Mutating an antibody Fv against Halobacterium VNG_1115H

The target is the probable S-adenosyl-L-methionine-binding protein VNG_1115H from Halobacterium salinarum.

Target sequence: MYATPIGYADTRFETAADAPRQGVETPYAANVQVYESFRGGLVGLEPDDRVVVVWWADDADRDVLAVRDGDRGVFTTRSPARPNPVCITPCELLAVDAADGTLAIRGVDMAHGSPVLDLKPALD

Starting Fv, numbered sequentially along each chain: VH: QVQLVQSGAEVKKPGASVKVSCKAFGYNFTHRSIHWVRQAPGQGLEWVGWIYPGRGRTKYAQKFQGRVTMTRDTSISTAYMELSRLRSDDTAVYYCARSDYKGFYFTLSVWGQGTMVTVSS VL: DIQMTQSPSSVSASVGDRVTIACRASQDIDYALNWYQQRPGKAPQLLIYAADNLQSGVPSRFSGSGSGTDFTLTINSLQPEDFATYYCQQLNPDAATFGGGTKLEIK

In silico complex, binder last:
């Protein structure tokens, strides 16, 4: 089973260590860049929509099953250091350019170049 | 092609309200936010707030909180700014401007012609 | 709240002169700084965005520079149509703040 990225994060953070923890609010936008073949999926997205960005933490340690000196299992956390570093980040959509595949978002906590697997509407 | 056209000049007495309109042409109205900016005679530009026309969400400068209301009618691609409890120092030209996004940054790239609101006692 | 301080408040200059206008932000705004030109009786027009990018249709005699807190607009070889008021502006998704303006007058 494979997940094909639909795009990537174009952010101001070069590594995961530079990225804000848990999507700490910043006043400035970052981008999700959607590859050409997936841009048809952007129809109907508008500024001020709330979206969930599903992404892969490329730099994560995938051999982690325990955290805090073994006191907790990784599945009780949202740490990207886990067997499958599938991450979810709720974001505010600020602008959409469907022709260029550019989504301006706020609330980003991922490094530049992180693969984006999916976009979902926020349920709340 | 892309343009914003505002309603005509208004003269009001202190304590009244004014509602200025801004009609958008040449683009999808719900795809860009509209900002309102005012300029008192001989003075600088002052930001009043913005509206995202899709969902109608707004944000106002603290100075205007409680006195300004921004709305829109998407069926006619028109944004509105209403200012209540007018004072003589609300006399100004009121502009609407469309935001654009380039790279990681926003601009106010398209401006309406302005609406003069005069408040005289 | 971010405050923008513009200097000078006015400049007298002749056609052909080089003019420099400064803008200072009260906190680090990265490159989120726009410059607008306003001619008498007209709406403002976007001149420079993101500190140093010329808006389409703006003559190359205009340039911007700076980042963080200190920004500069430069007009090389001033032309008659450049006599106007210039505003810097911080703009983020939450709010905008304008500088006080610099009036450029013919000497």
């Amino acid at each position: 089973m494979y997940a094909t990225p639909i795009g990537y994060a174009d952010t101001r953070f070069e590594t995961a260590a530079d990225a804000p923890r848990q999507g700490v609010e910043t006043p400035y936008a970052a981008n999700v860049q959607v590859y050409e073949s997936f841009r048809g999926g952007l129809v109907g997205l508008e500024p001020d929509d709330r979206v969930v960005v599903v992404w892969w933490a490329d730099d994560a340690d995938r051999d982690v099953l325990a955290v805090r000196d073994g006191d907790r299992g990784v599945f009780t956390t949202r740490s990207p250091a886990r067997p499958n570093p599938v991450c979810i980040t709720p974001c505010e959509l600020l602008a959409v350019d469907a022709a260029d595949g550019t989504l301006a978002i706020r609330g980003v906590d991922m490094a530049h170049g992180s693969p984006v697997l999916d976009l979902k509407p926020a349920l709340d | 092609q892309v343009q914003l056209v505002q309603s005509g000049a208004e003269v009001k007495k202190p304590g009244a309200s004014v509602k200025v309109s801004c009609k958008a042409f040449g683009y999808n109205f719900t795809h860009r936010s509209i900002h309102w900016v005012r300029q008192a005679p001989g003075q600088g530009l002052e930001w009043v707030g913005w509206i995202y026309p899709g969902r109608g969400r707004t944000k106002y400068a603290q100075k205007f909180q409680g006195r300004v209301t921004m709305t829109r009618d998407t069926s006619i691609s028109t944004a509105y700014m209403e200012l209540s409890r007018l004072r003589s120092d609300d006399t100004a030209v009121y502009y609407c401007a469309r935001s654009d996004y380039k790279g990681f940054y926003f601009t106010l790239s398209v401006w309406g012609q302005g609406t003069m609101v005069t408040v005289s006692s | 709240d971010i405050q923008m301080t513009q200097s000078p408040s006015s400049v007298s200059a002749s056609v052909g002169d080089r003019v420099t206008i400064a803008c200072r932000a009260s906190q680090d705004i990265d490159y989120a700084l726009n410059w607008y030109q306003q001619r008498p009786g007209k709406a403002p027009q976007l001149l420079i965005y993101a500190a140093d990018n010329l808006q389409s249709g703006v003559p190359s005699r205009f340039s911007g520079s700076g980042s963080g807190t200190d920004f500069t607009l430069t007009i090389n070889s001033l032309q008659p149509e450049d006599f106007a008021t210039y505003y810097c502006q911080q703009l983020n998704p939450d709010a905008a703040t304008f500088g006080g303006g610099t009036k450029l007058e013919i000497k």

Nothing here has been measured, and all structures and outcomes are computed predictions.

What happens when the starting design takes VH R55K, in CDR-H2?

Result. Predicted affinity holds about level, and the mutation is not kept. The arginine lies against target D48 and D49 and forms a salt bridge with D49. Lysine gives up the D48 contact but keeps the bridge, which suggests that the charge pair matters more.

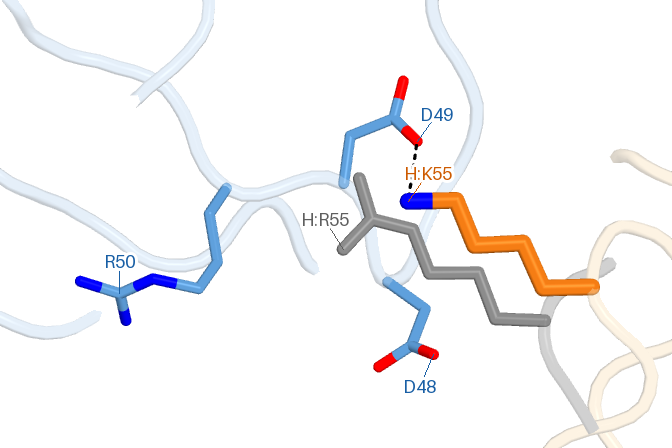
VH R55K near target D48 and D49, with the old side chain gray, the new one orange and target residues blue. Each close-up shows one of several predicted models, with close polar atoms joined by dashes; the discussion ignores those that don't recur across predictions.

What does VH F104H, in CDR-H3, do to the starting design?

Result. There is little change in predicted affinity, so phenylalanine stays. Both rings rest on target D10, A30 and N31, and histidine adds a hydrogen bond to D10. That bond may only repay the cost of taking a more polar ring out of water.

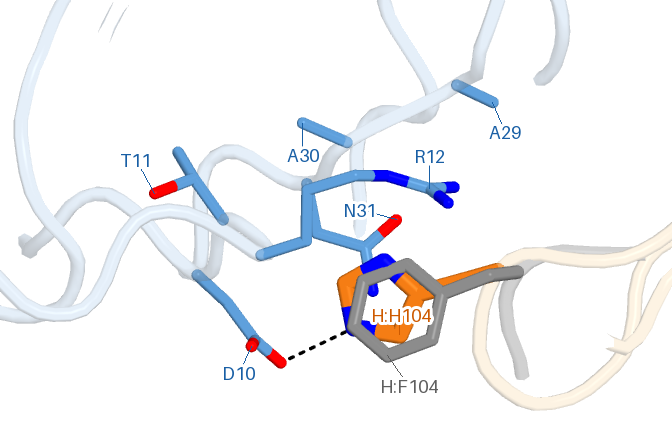
VH F104H beside target D10, A30 and N31.

How does the starting design respond to VH H31M, in CDR-H1?

Result. Predicted affinity rises, and this variant becomes the working design. Histidine only grazes target E46 and P47, whereas methionine settles against both and reaches V96. Its flexible, nonpolar side chain probably suits the surface formed by the proline, the valine and the carbon stem of the glutamate.

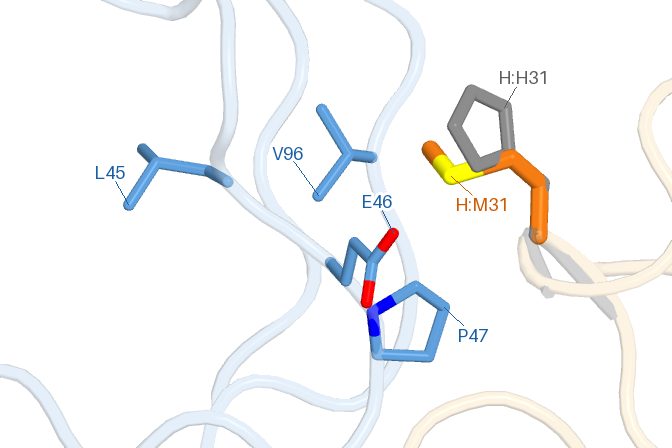
VH H31M among target E46, P47 and V96.

With VH M31 in place, what follows from VL P93Q, in CDR-L3?

Result. Predicted affinity falls sharply, and proline is retained. Proline sits against target P27 and L94. Glutamine still touches L94, but the Fv shifts, bringing it against target P47 with a hydrogen bond to D48. VH M31 moves from target E46 and P47 to D97 and A98, and VH T30 loses its hydrogen bond to E46. A polar group in this nonpolar spot seems to unsettle the wider interface.

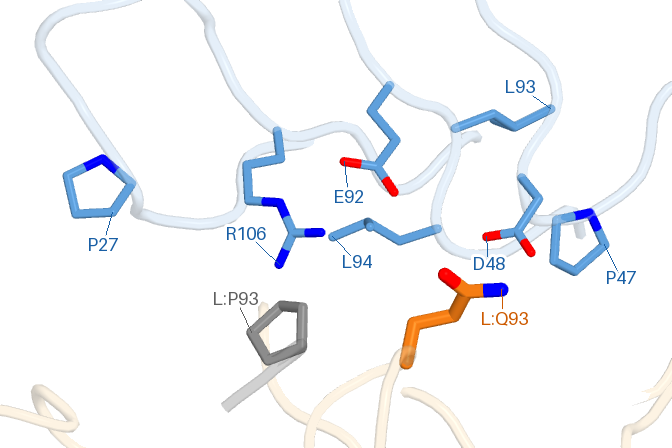
VL P93Q with target P27, P47, D48 and L94.

How does VH R55K fare now that the working design carries VH M31?

Result. Predicted affinity is about the same, and arginine stays. Lysine again holds the salt bridge to target D49, though it loses the packing against D48 and D49. Nearby, VH R57 loses its bridge to target E92, while VH R32 gains a hydrogen bond to the backbone of target V96, changes that may offset each other.

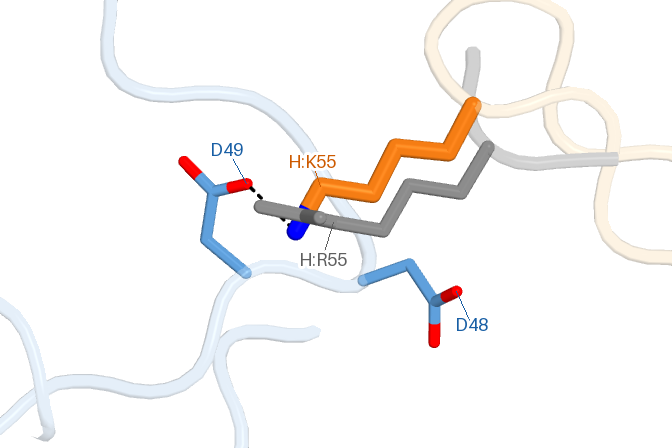
VH R55K next to target D48 and D49.

And what does VH F104H do in this background?

Result. It leaves predicted affinity essentially unchanged and is set aside. Histidine hydrogen-bonds to target D10, keeps the packing against D10 and N31, and exchanges T11 for A30. Several VL contacts with target Y28 disappear as another forms. Once more, the added bond brings no evident net gain.

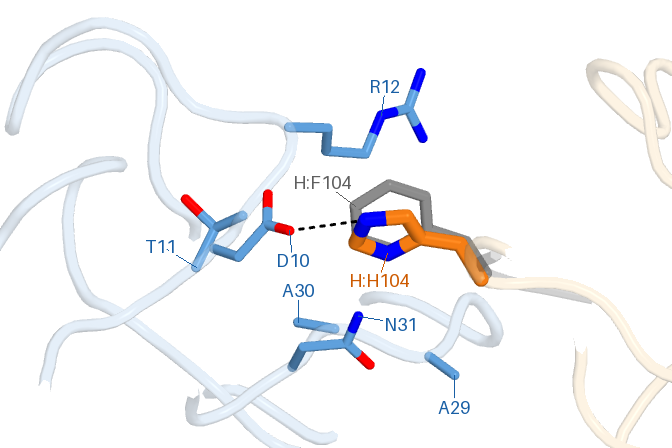
VH F104H near target D10, T11, A30 and N31.

What comes of VH R55A/F104W, which shrinks one side chain and enlarges another?

Result. Predicted affinity falls, and neither mutation is kept. Alanine touches target D48 but cannot pair with D49. Tryptophan hydrogen-bonds to target D10 and spreads over T11, R12 and A30, while VH T30 and M31 lose their contacts at target E46 and P47. The missing charge is a plausible cause, but the larger ring could also contribute.

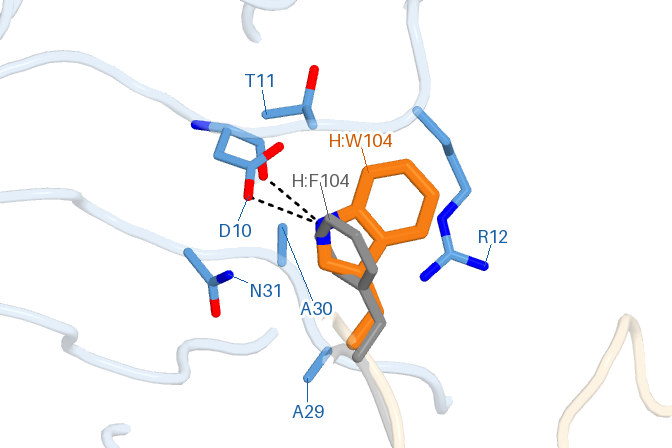
VH F104W beside target D10, T11, R12 and A30.

What is the effect of VH R55H alone?

Result. A fall in predicted affinity leaves arginine in place. Histidine contacts target D48 and hydrogen-bonds to D49, but the salt bridge is gone. Since histidine is shorter and mostly uncharged at neutral pH, and lysine is tolerated, this position appears to need a long, positive side chain.

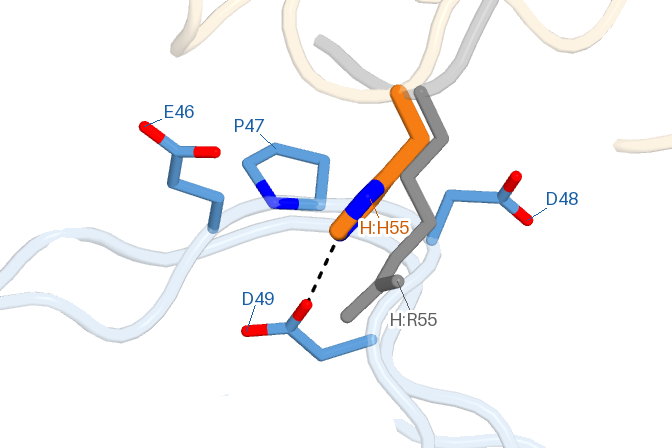
VH R55H with target E46, P47, D48 and D49.

What happens when VH S33A removes a hydroxyl from CDR-H1?

Result. Predicted affinity hardly moves, and the working design stands. Neither serine nor alanine makes a lasting contact with the target. A few contacts change elsewhere, including a new one between VH F104 and target F13, but the hydroxyl itself looks dispensable.

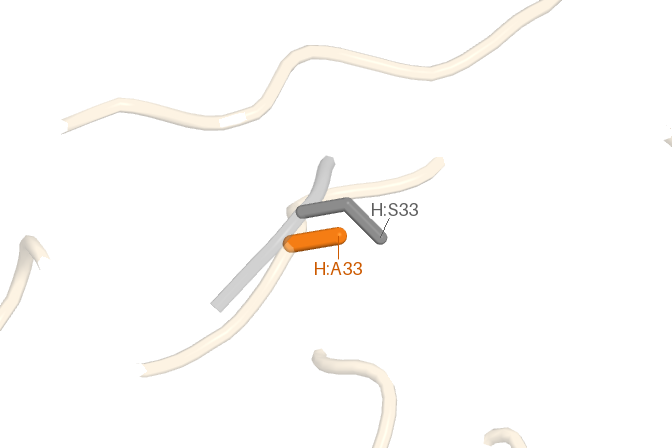
VH S33A, with no target residue near enough to draw.

How does VH Y52K/R57K, placing two lysines in CDR-H2, compare with the working design?

Result. The two are about equal in predicted affinity, and the pair is not adopted. At VH 52, lysine loses the tyrosine's contact with target P47 but gains a salt bridge to E92. At VH 57, lysine keeps the bridge to target D48 and loses the one to E92. That acid in effect changes partners, which may explain the even outcome.

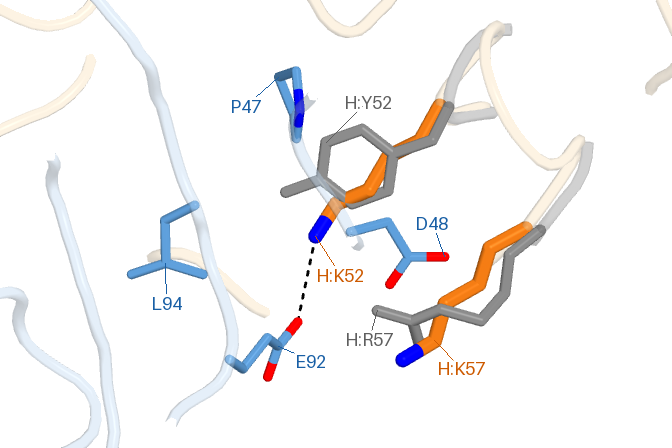
VH Y52K/R57K among target P47, D48, E92 and L94.

What does VL D30Y, in CDR-L1, do?

Result. Predicted affinity rises, and VL Y30 joins VH M31 in the working design. Aspartate forms a salt bridge with target R12 and touches Y28. Tyrosine gives up the bridge and keeps the Y28 contact, while the backbone of VL I29 loses a hydrogen bond to that residue. These losses do not explain a gain, but packing one aromatic ring against another may be worth more than a salt bridge that competes with water.

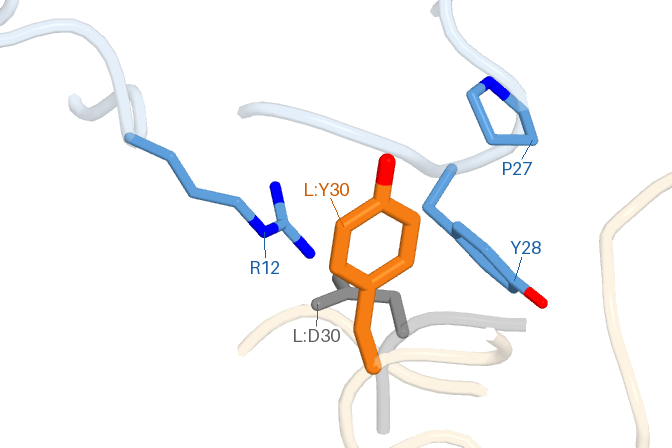
VL D30Y near target R12, P27 and Y28.

What follows when CDR-H3 and CDR-L1 change together in VH F106Y/VL I29W?

Result. Predicted affinity falls steeply, and both mutations are dropped. In the working design, VH F106 lies against target L94 and A95, and VL I29 just brushes target Y28. The variant cannot be placed reliably on the target, so its contacts are unknown. A hydroxyl on a nonpolar patch or a bulky ring crowding CDR-L1 could be responsible.

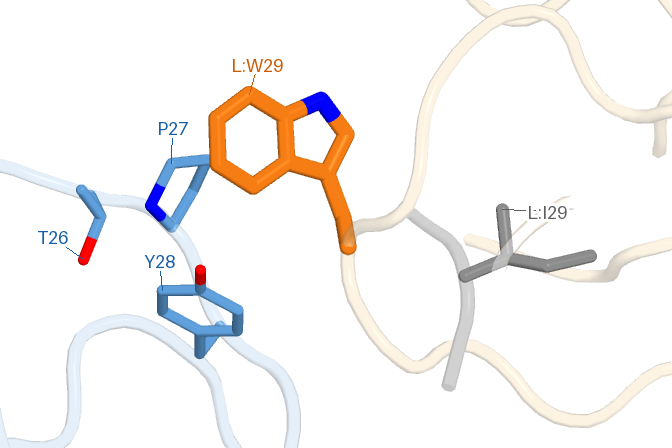
VL I29W near target T26, P27 and Y28, with the earlier binder overlaid on the variant's pose.

How does the working design take VH R57D/VL Q90Y, in CDR-H2 and CDR-L3?

Result. There is a large fall in predicted affinity, and the variant is discarded. VH R57 bridges to target D48 and E92, although it also lies near the positive R106, and VL Q90 scarcely reaches target Y28. No dependable arrangement emerges for the variant. Aspartate would be expected to repel both acids, but its effect cannot be separated from that of the larger VL residue.

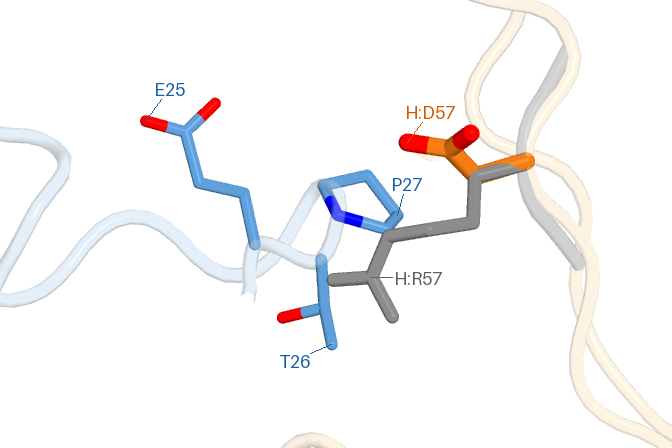
VH R57D with target E25, T26 and P27, the earlier binder superimposed on the variant's pose.

What about the combination VH R57K/VL I29W?

Result. Predicted affinity falls far below that of the working design, which is retained. The modelled placement is too uncertain to show what becomes of the arginine's bridges to target D48 and E92. VH R57K has been tolerated in another pairing, whereas both variants with VL I29W fare badly. Suspicion therefore rests on tryptophan distorting CDR-L1, though it is never tested alone.

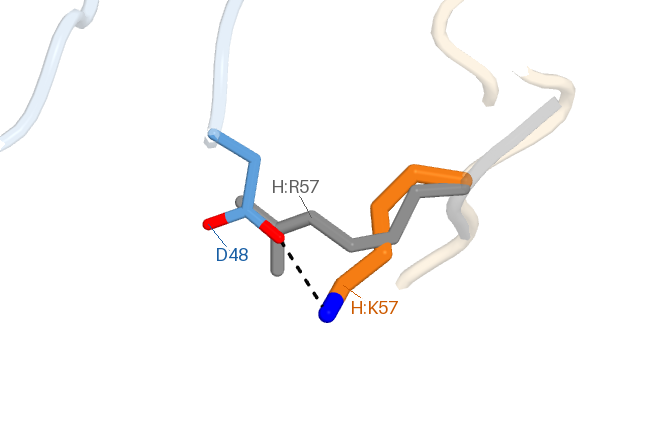
VH R57K and target D48, with the earlier binder laid over the variant's pose.

What happens with VH R57K/VL P93I?

Result. Predicted affinity stays about level, and neither mutation is carried forward. Lysine keeps the salt bridge to target E92 but not the one to D48. Isoleucine preserves the proline's contacts with target P27 and L94, adds Y28, A29 and R106, and makes a backbone hydrogen bond to P27. Losses elsewhere, including VH M31 against target V96, may cancel these gains. Set beside glutamine, isoleucine suggests that nonpolar character matters more at VL 93 than the proline ring does.

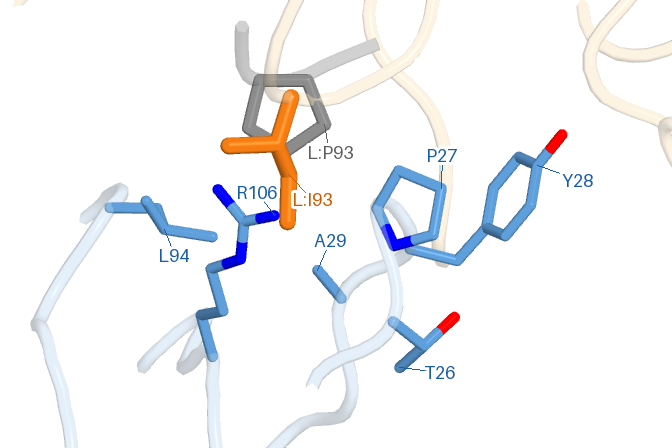
VL P93I among target P27, Y28, A29, L94 and R106.

What does exchanging one nonpolar residue for another, VH M31V, do?

Result. Predicted affinity falls a long way, so methionine remains. Where methionine covers target E46, P47 and V96, the short, branched valine only skims V96. VH T30 also loses its hydrogen bond to target E46, and VH Y52 and R55 no longer lie against D48. The position seems to need reach as well as nonpolar character.

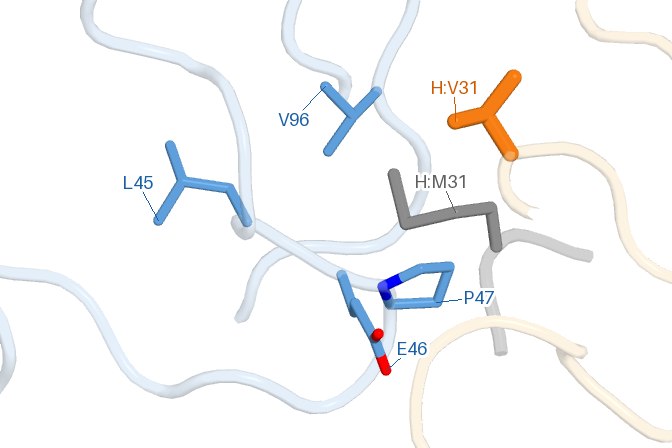
VH M31V beside target E46, P47 and V96.

How does VH S33V/G54S, spanning CDR-H1 and CDR-H2, turn out?

Result. Predicted affinity rises, and both mutations enter the working design. Glycine at VH 54 has only a glancing contact with target E46, while serine fits against it and hydrogen-bonds to the backbone of P47. Valine at VH 33, like the serine before it, makes no persistent target contact. The new bond is the more visible explanation, but valine could help by supporting the loops, and neither can be credited alone.

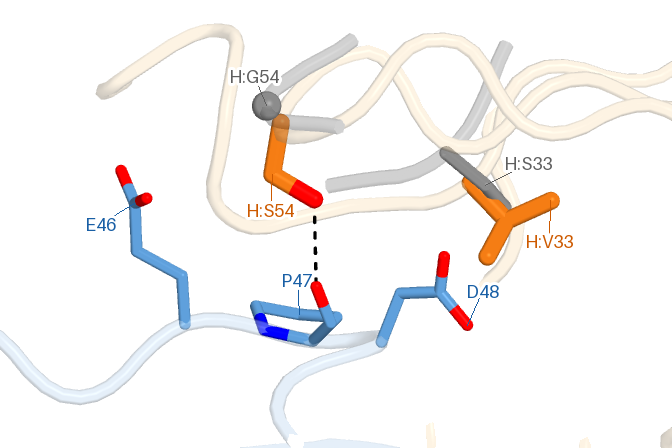
VH S33V/G54S with target E46, P47 and D48.

With serine now next to it, what does VH R55K do?

Result. Predicted affinity shows no clear change, and arginine is kept. Lysine preserves the hydrogen bond to the backbone of target D48 and the salt bridge to D49, losing only the packing against D49. In every background tried, the two positive residues appear nearly interchangeable here.

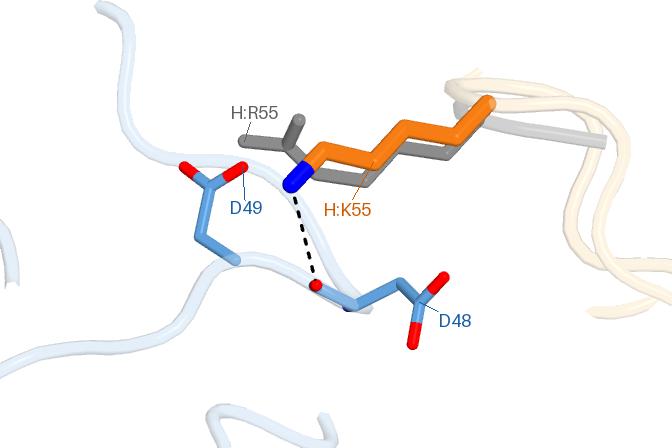
VH R55K alongside target D48 and D49.

The best design overall carries VH H31M/S33V/G54S and VL D30Y. Its predicted affinity is far above that of the start, and its interface is modelled with confidence.

Final sequence: VH: QVQLVQSGAEVKKPGASVKVSCKAFGYNFTMRVIHWVRQAPGQGLEWVGWIYPSRGRTKYAQKFQGRVTMTRDTSISTAYMELSRLRSDDTAVYYCARSDYKGFYFTLSVWGQGTMVTVSS VL: DIQMTQSPSSVSASVGDRVTIACRASQDIYYALNWYQQRPGKAPQLLIYAADNLQSGVPSRFSGSGSGTDFTLTINSLQPEDFATYYCQQLNPDAATFGGGTKLEIK

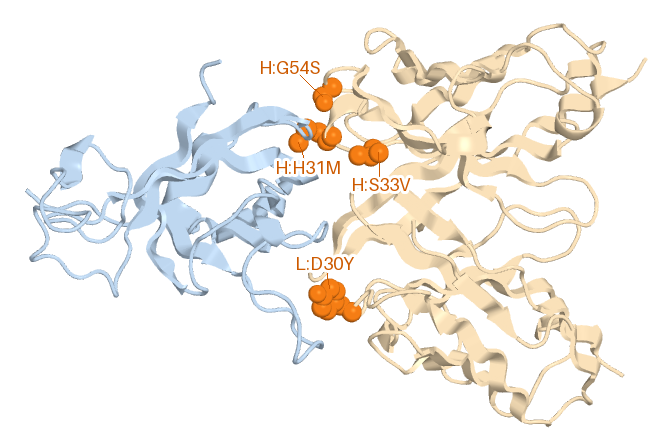
The whole final complex, with the target pale blue, the binder pale orange and the side chains that differ from the start as orange spheres.

Against this target, the predictions favor positive side chains at VH 55 and 57, facing the acidic target residues D48, D49 and E92. Beside these, they favor a long, nonpolar residue at VH 31 that spans target E46, P47 and V96. VH T30, Y52 and S54 surround the same stretch around target P47, with the serine favored in company with VH V33.

Aromatic and nonpolar residues carry most of the remaining modelled interface. VH Y101 and F104 meet the region around target N31, VH F106 and a nonpolar VL 93 share target L94, and VH Y105 and VL Y30 lie against target Y28. At VL 30 the ring is preferred even at the cost of a salt bridge, while VL D94 keeps its bridge to target R106.

The predictions disfavor removing the charge at VH 55, shortening VH 31 to valine and putting glutamine at VL 93. They also warn against VL I29W and, less clearly, VH R57D, VH F104W, VH F106Y and VL Q90Y, all seen only in pairs. An extra hydrogen bond does not by itself raise predicted affinity, and the favored variants add close packing while preserving the charge pairs of CDR-H2.